# Designing a minibinder against a DUF302 domain-containing protein

Target sequence: MSYYFTKTIEANFEDAIEKVTQALKSEGFGVLTEIDVKETLKKKLDVDFKKYKILGACNPPYAYKALQAEDKIGTMLPCNVIVIEQEENKIEVAAVDPVASMQAIKNESLSPIAGEIQAKLRKVIDSL

Starting binder, 82 residues: MKKYVMEVYVMKDEDDEDGVFFSIMVSEKEDPTKSVAMFGFLFSKDDREVLAFPLNSEDEELFEKLKEYAEKIALKIYEELQ

Co-folded model of the target and the binder:
Amino acid sequence: MSYYFTKTIEANFEDAIEKVTQALKSEGFGVLTEIDVKETLKKKLDVDFKKYKILGACNPPYAYKALQAEDKIGTMLPCNVIVIEQEENKIEVAAVDPVASMQAIKNESLSPIAGEIQAKLRKVIDSL
Amino acid sequence: MKKYVMEVYVMKDEDDEDGVFFSIMVSEKEDPTKSVAMFGFLFSKDDREVLAFPLNSEDEELFEKLKEYAEKIALKIYEELQ
């Protein structure tokens, strides 16, 4: 059992970011935050790293319902989707599995919300 | 003047027979990965929750106009689904 859904696509890195952003939007997710890991490691540590971006994706109505059910769920929000250049023109996209990541939370009100988000993130990855 | 795209996503609330969820994203037409604003609406018979996120823009006047338009669109769709 994995804590993420993943797919490797044949694209350049910038086109993959655009594809993922559009796929997320089709399931109601906007990108709230992003971290360019390669750029950050170069600036802060002067280290060369592969192209790697972290996208913080939010579906606002579902995020709101989750926060109402469990106000500390914010420690696990937004849902992260990562984009990694594994080789030239081989881009791996992975999205968190919220059912797996929330196993430590003992709150039955979250189970249906987590399941809905899981289904949506699986569709995002499968559509790439 | 920059061109914007507003994308409206309508979802049924699985826990409320009368409930409808909206995700509305606004981006620049020239760069769809740059979100300008994002809105969430949770509408039902007894509830009208509005969530609004200014993102990659400091234009407060544009943001307020977009919020007003997004809410009107969401409300109109909600009424048609009743």
């Amino acid at each position: 059992m994995s804590y993420y859904f993943t797919k490797t696509i044949e694209a350049n890195f910038e086109d993959a970011i655009e594809k993922v952003t559009q796929a997320l939007k089709s399931e109601g997710f906007g990108v709230l935050t992003e971290i360019d890991v390669k750029e950050t490691l170069k600036k802060k540590l002067d280290v060369d790293f592969k192209k790697y971006k972290i996208l913080g994706a939010c579906n606002p109505p579902y995020a709101y319902k989750a926060l109402q059910a469990e106000d500390k769920i914010g420690t696990m929000l937004p849902c992260n989707v990562i984009v990694i250049e594994q080789e030239e023109n081989k881009i791996e996209v992975a999205a968190v599995d919220p059912v797996a990541s929330m196993q430590a939370i003992k709150n039955e009100s979250l189970s249906p919300i987590a399941g809905e988000i899981q289904a949506k993130l699986r569709k995002v990855i499968d559509s790439l | 003047m920059k061109k914007y795209v507003m994308e409206v996503y309508v979802m049924k609330d699985e826990d409320d027979e009368d409930g409808v969820f909206f995700s509305i994203m606004v981006s620049e037409k020239e760069d769809p990965t740059k979100s300008v604003a994002m809105f969430g609406f949770l509408f039902s018979k007894d509830d009208r929750e509005v969530l609004a996120f200014p993102l990659n823009s400091e234009d407060e006047e544009l943001f307020e106009k977009l919020k007003e338009y997004a809410e009107k669109i969401a409300l109109k769709i909600y009424e048609e689904l009743q």

The site on the target comprised a helix carrying Q22 and K25, a loop and strand running from G28 to L32, and a helical patch from P60 to Q68, with E116 and K120 nearby. The binder faced it with four strands and their loops. All structures were predicted, and every verdict on binding was computed from them rather than measured.

Each step was compared with the parent, the best design up to that point.

## The polar rim

Step 1, E7Q with D15Y, was expected to leave affinity about unchanged. Binder E7 had formed a salt bridge with target K25, whereas glutamine hydrogen-bonded to target Q22 and K25. Binder position 15 traded a salt bridge with target K65 for packing on P112. Gains and losses may have balanced, and the parent stayed.

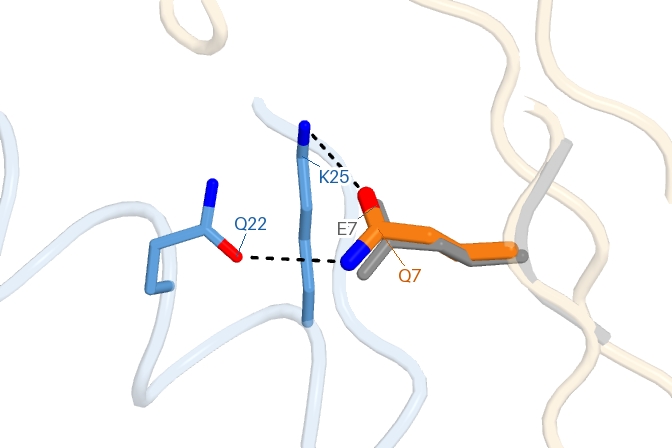
E7Q beside target Q22 and K25, with the old side chain gray, the new one orange and target residues blue. Only one of the repeated predictions is pictured each time, with dashes for its possible hydrogen bonds; a bond that most other predictions lack is treated as absent in the text.

In step 2, M11E and F21A likewise made little difference to predicted affinity and were not kept. Binder M11 had only grazed the target, while glutamate reached target Y62 and paired with K120. Binder F21 had covered target P61, Y62 and K65, but alanine retained only P61. The new salt bridge perhaps offset the lost aromatic surface.

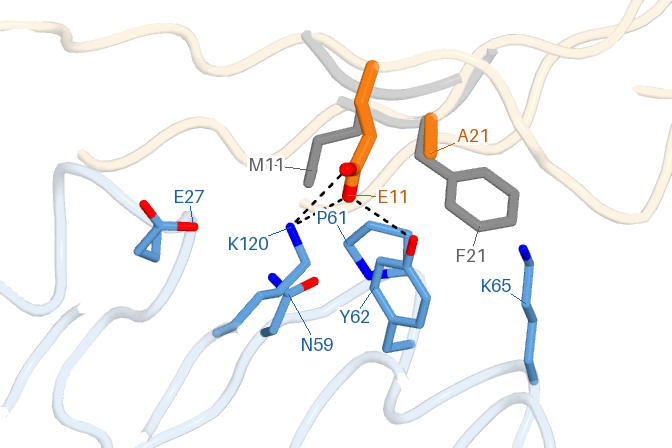
M11E and F21A with target E27, N59, P61, Y62, K65 and K120.

## The patch around target P60 and the neighboring strand

E7D and L51S, in step 3, were expected to reduce affinity greatly. No reliable complex emerged, so only the old contacts offered clues. Aspartate shortened the binder's reach toward target K25, and serine removed a hydrophobic side chain from target P60 and Y64. Either could have mattered.

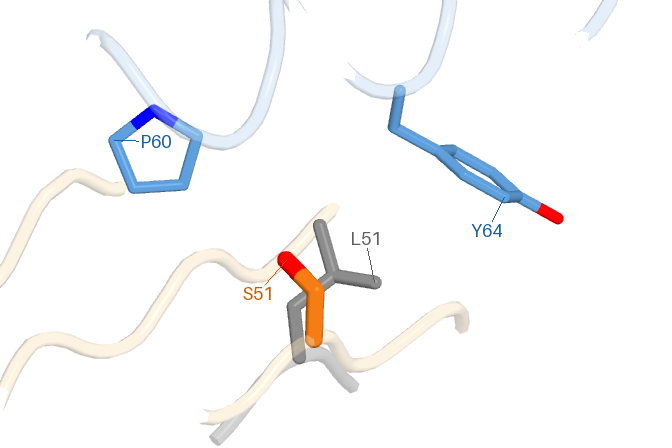
L51S near target P60 and Y64.

Step 4 combined E14K with L51F and was expected to enhance affinity. Binder E14 had sat beside the like-charged target E116, and lysine turned that apparent repulsion into a salt bridge. On binder strand 4, phenylalanine kept leucine's contacts with target P60 and Y64 and extended to A63 and L67. Both changes made chemical sense, though their shares could not be separated. This design became the parent.

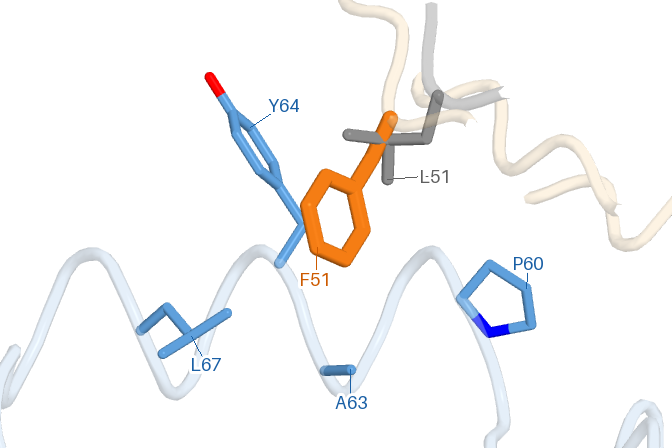
L51F with target P60, A63, Y64 and L67.

Step 5, F22M with L55F, was expected to reduce affinity and was dropped. Binder position 22 only brushed target P61 with either side chain. The larger loop residue at 55 added target V31 to its L32 contact, and binder D13 and D15 paired with target K65, although binder F51 lost target A63. These contacts did not readily explain the decline.

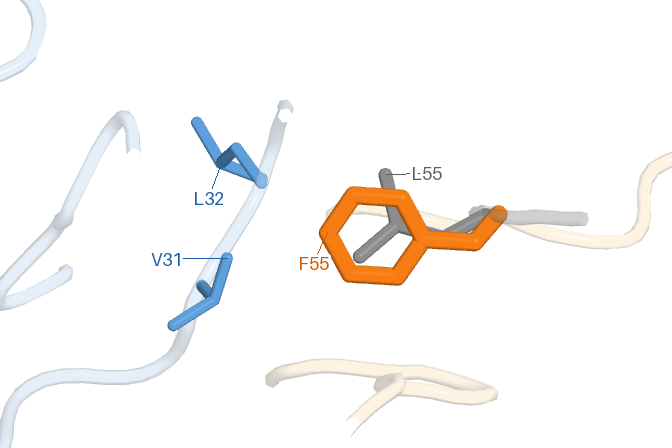
L55F beside target V31 and L32.

A large reduction in affinity was expected from step 6, K14H with M38F, which gave no trustworthy pose. Histidine, usually neutral, would be a poorer partner for target E116. Binder M38, on strand 3, had lain against target G30, L32 and P60, where a rigid ring might fit less easily than flexible methionine.

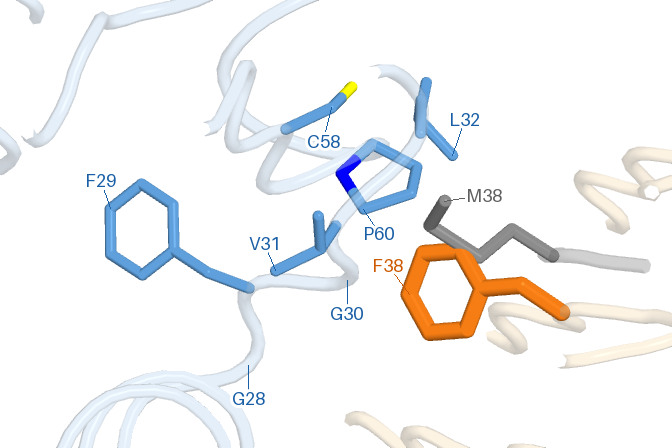
M38F with target G28 through L32, C58 and P60.

F22Y and G40W, in step 7, were also expected to reduce affinity sharply. The binder could not be placed with confidence. Its G40 had made glancing contact with target P60 and P61, so tryptophan may have lacked room. Binder F22 had scarcely met the target, but an added hydroxyl could have disturbed the binder's own packing.

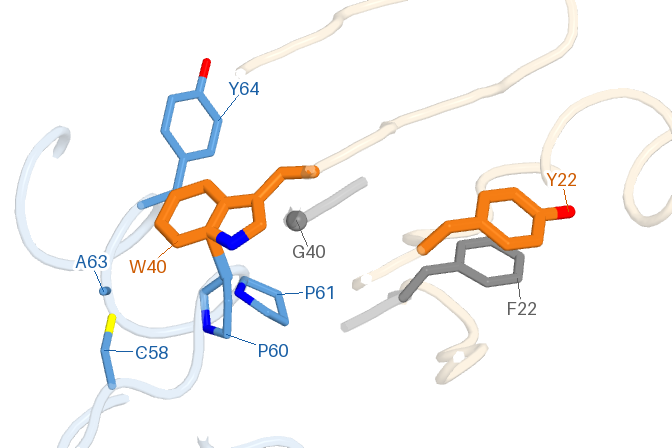
G40W and F22Y near target C58, P60, P61, A63 and Y64.

For step 8, F41L with F51Y, the expectation was greatly reduced affinity. Binder position 41 remained marginal to target P61. Tyrosine at 51 hydrogen-bonded to target Y64 and still packed against it, but gave up P60, A63 and L67. A hydroxyl may have suited this nonpolar patch poorly, though F41L could also have contributed.

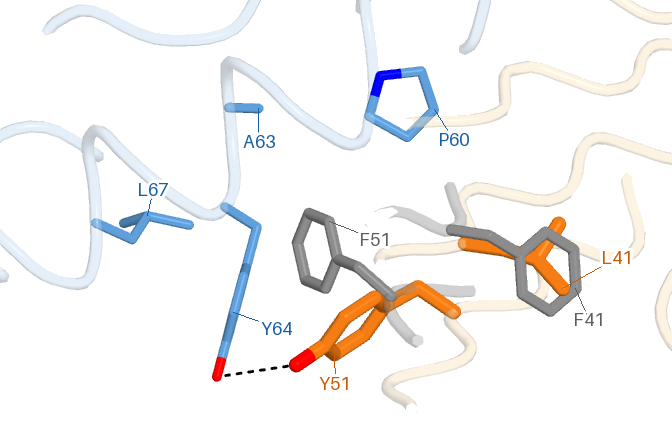
F51Y and F41L with target P60, A63, Y64 and L67.

Step 9 paired Y9L with F51D and was expected to reduce affinity severely, leaving no dependable pose. Binder Y9, on strand 1, had rested on target K25, S26 and G28. Aspartate replaced the ring on the target's P60 patch with a charge, which is costly to bury. Serine, tyrosine and aspartate at binder position 51 together suggested an aversion to polar groups, although each came with another substitution.

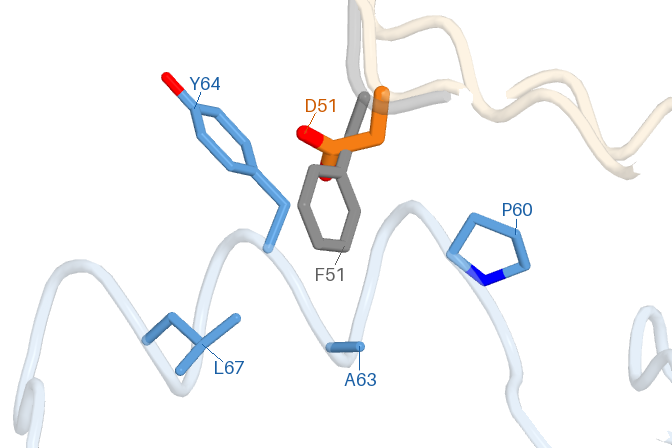
F51D beside target P60, A63, Y64 and L67.

In step 10, F22Y with E49S was expected to reduce affinity greatly, and the binder's placement was uncertain. Binder E49 had packed against target Y64 and hydrogen-bonded to it, a reach serine probably lacked. F22Y had also appeared in step 7, making it a suspect in its own right.

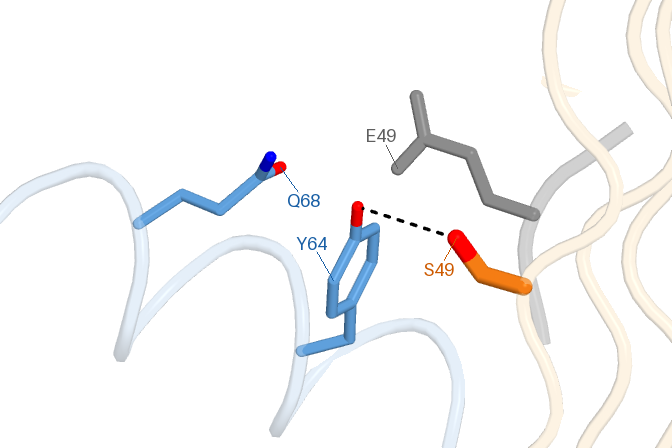
E49S near target Y64 and Q68.

## The surface around target G28 and the flanking contacts

Y9F and M38F, in step 11, were expected to reduce affinity steeply, with no credible complex to inspect. Binder position 9 lost only a hydroxyl near target K25 to G28, while position 38 again put a ring toward target G30 and L32. The resemblance to step 6 pointed toward M38F without isolating it.

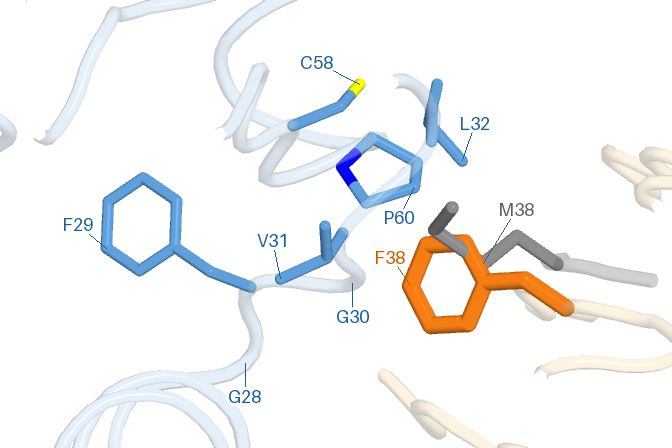
M38F with target G28 through L32, C58 and P60.

Step 12, Y9Q with K12L, was also expected to bring a large reduction in affinity and yielded no reliable pose. Glutamine replaced the binder ring over target K25, S26 and G28 with a flexible polar chain. Binder K12 had only skimmed target Y62, so lost packing at position 9 was a plausible but unproven cause.

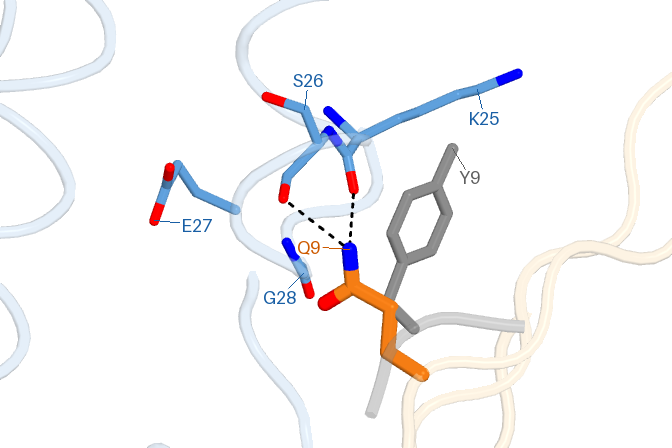
Y9Q beside target K25, S26, E27 and G28.

With M25I and L55V, step 13 was expected to enhance affinity, and both were carried forward. Isoleucine on binder strand 2 kept methionine's contacts with target K25, F29 and G30 but lost G28. Valine, like leucine, rested on target L32. Elsewhere, binder S23 reached target P61, binder S27 hydrogen-bonded to target K25, and binder S35 to the backbone of target V31. The compact, branched side chains may have let the surfaces settle together.

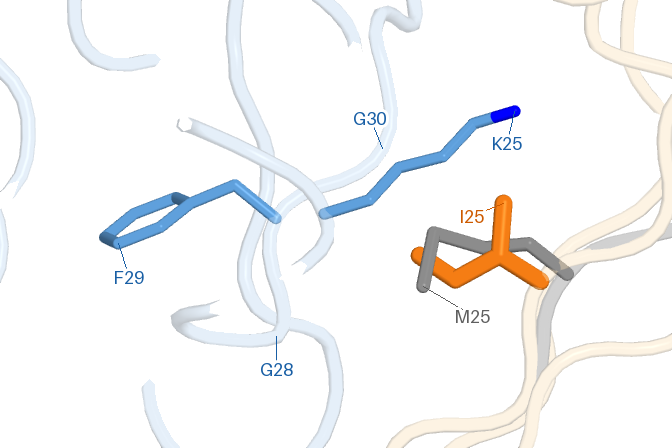
M25I with target K25, G28, F29 and G30.

Step 14 introduced D15W and I25Y and was expected to reduce affinity greatly. No convincing pose was found. Binder D15 had hardly touched target P112, whereas binder I25 had sat against target K25, F29 and G30. Tyrosine may have been too bulky where methionine and isoleucine had fitted, though an effect of tryptophan could not be excluded.

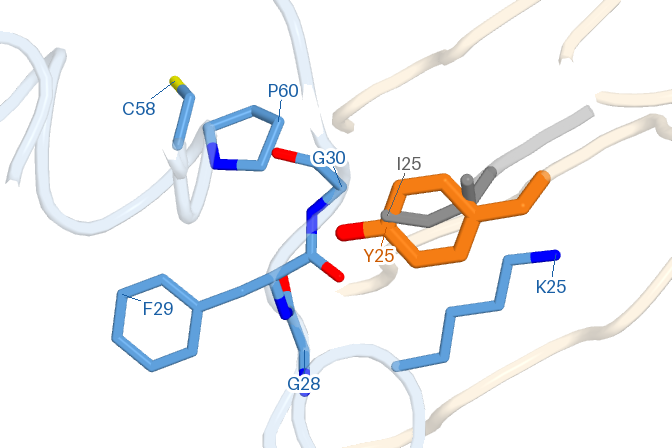
I25Y near target K25, G28, F29, G30, C58 and P60.

Sharply reduced affinity was expected for step 15, M11S with E49W. Serine largely gave up binder M11's packing on target Y62. Tryptophan packed against and hydrogen-bonded to target Y64, but lacked the bond to Q68 that glutamate made in this parent. Binder K14 also lost its salt bridge with target E116, and binder L42 left target P61 and K65, suggesting a wider shift.

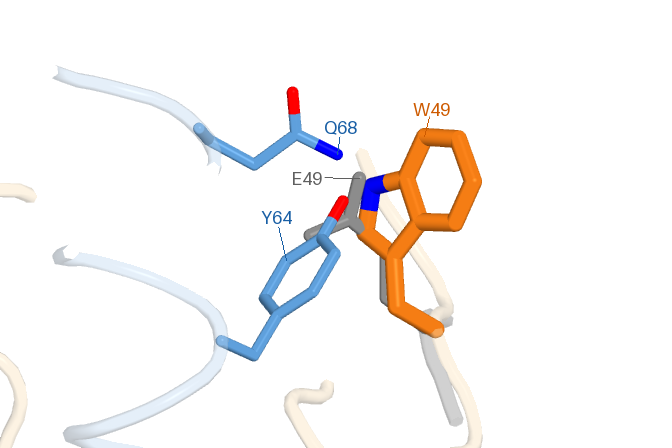
E49W beside target Y64 and Q68.

Step 16, Y9V with P32E, was expected to enhance affinity, and both were kept. Valine retained only target G28, surrendering tyrosine's packing on K25 and S26 and its hydrogen bond to the K25 backbone. Binder E32 preserved proline's backbone hydrogen bond to target K25 and added a bond to Q22, while binder E7 now packed on target K25. These gains may have outweighed the losses. A ring at position 9 was evidently dispensable here, so lost packing alone seemed insufficient to explain steps 9 and 12.

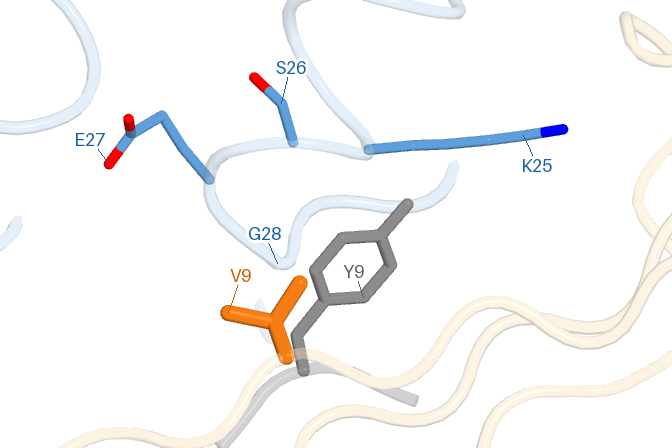
Y9V with target K25, S26, E27 and G28.

## The whole interface

The best design came from step 16 and carried Y9V, E14K, M25I, P32E, L51F and L55V. It had a confidently modelled interface and was expected to have far higher affinity than the starting binder.

Final sequence: MKKYVMEVVVMKDKDDEDGVFFSIIVSEKEDETKSVAMFGFLFSKDDREVFAFPVNSEDEELFEKLKEYAEKIALKIYEELQ

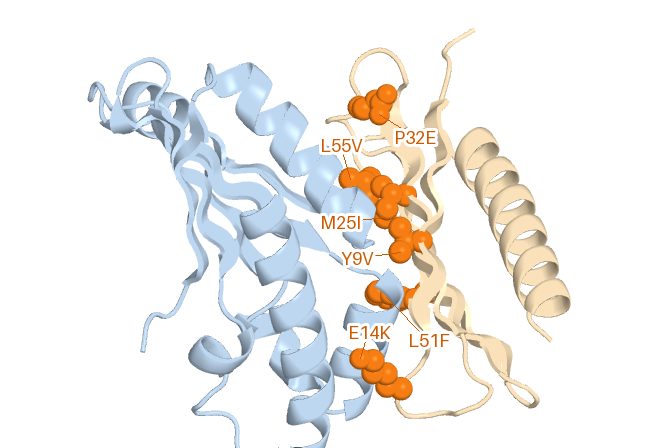
The final complex, with the target pale blue, the binder pale orange and side chains that differ from the start shown as orange spheres.

The predictions favored a nonpolar center: binder F51 on target P60 and Y64, F21 and L42 around target P61 and K65, and M38, F53 and V55 around target L32. Near target G28 to G30, they favored compact binder residues, namely V9, S23 and I25. At the rim, they favored complementary polar groups, with binder K14 facing target E116, E7 and S27 facing target K25, and E32 facing target Q22. Binder E49 remained beside target Y64.

They disfavored designs with polar groups at binder position 51, aromatic rings at 25, 38 or 40, replacements for F22, or serine or tryptophan at 49. Because every step changed two residues, these preferences remained inferences from pairs.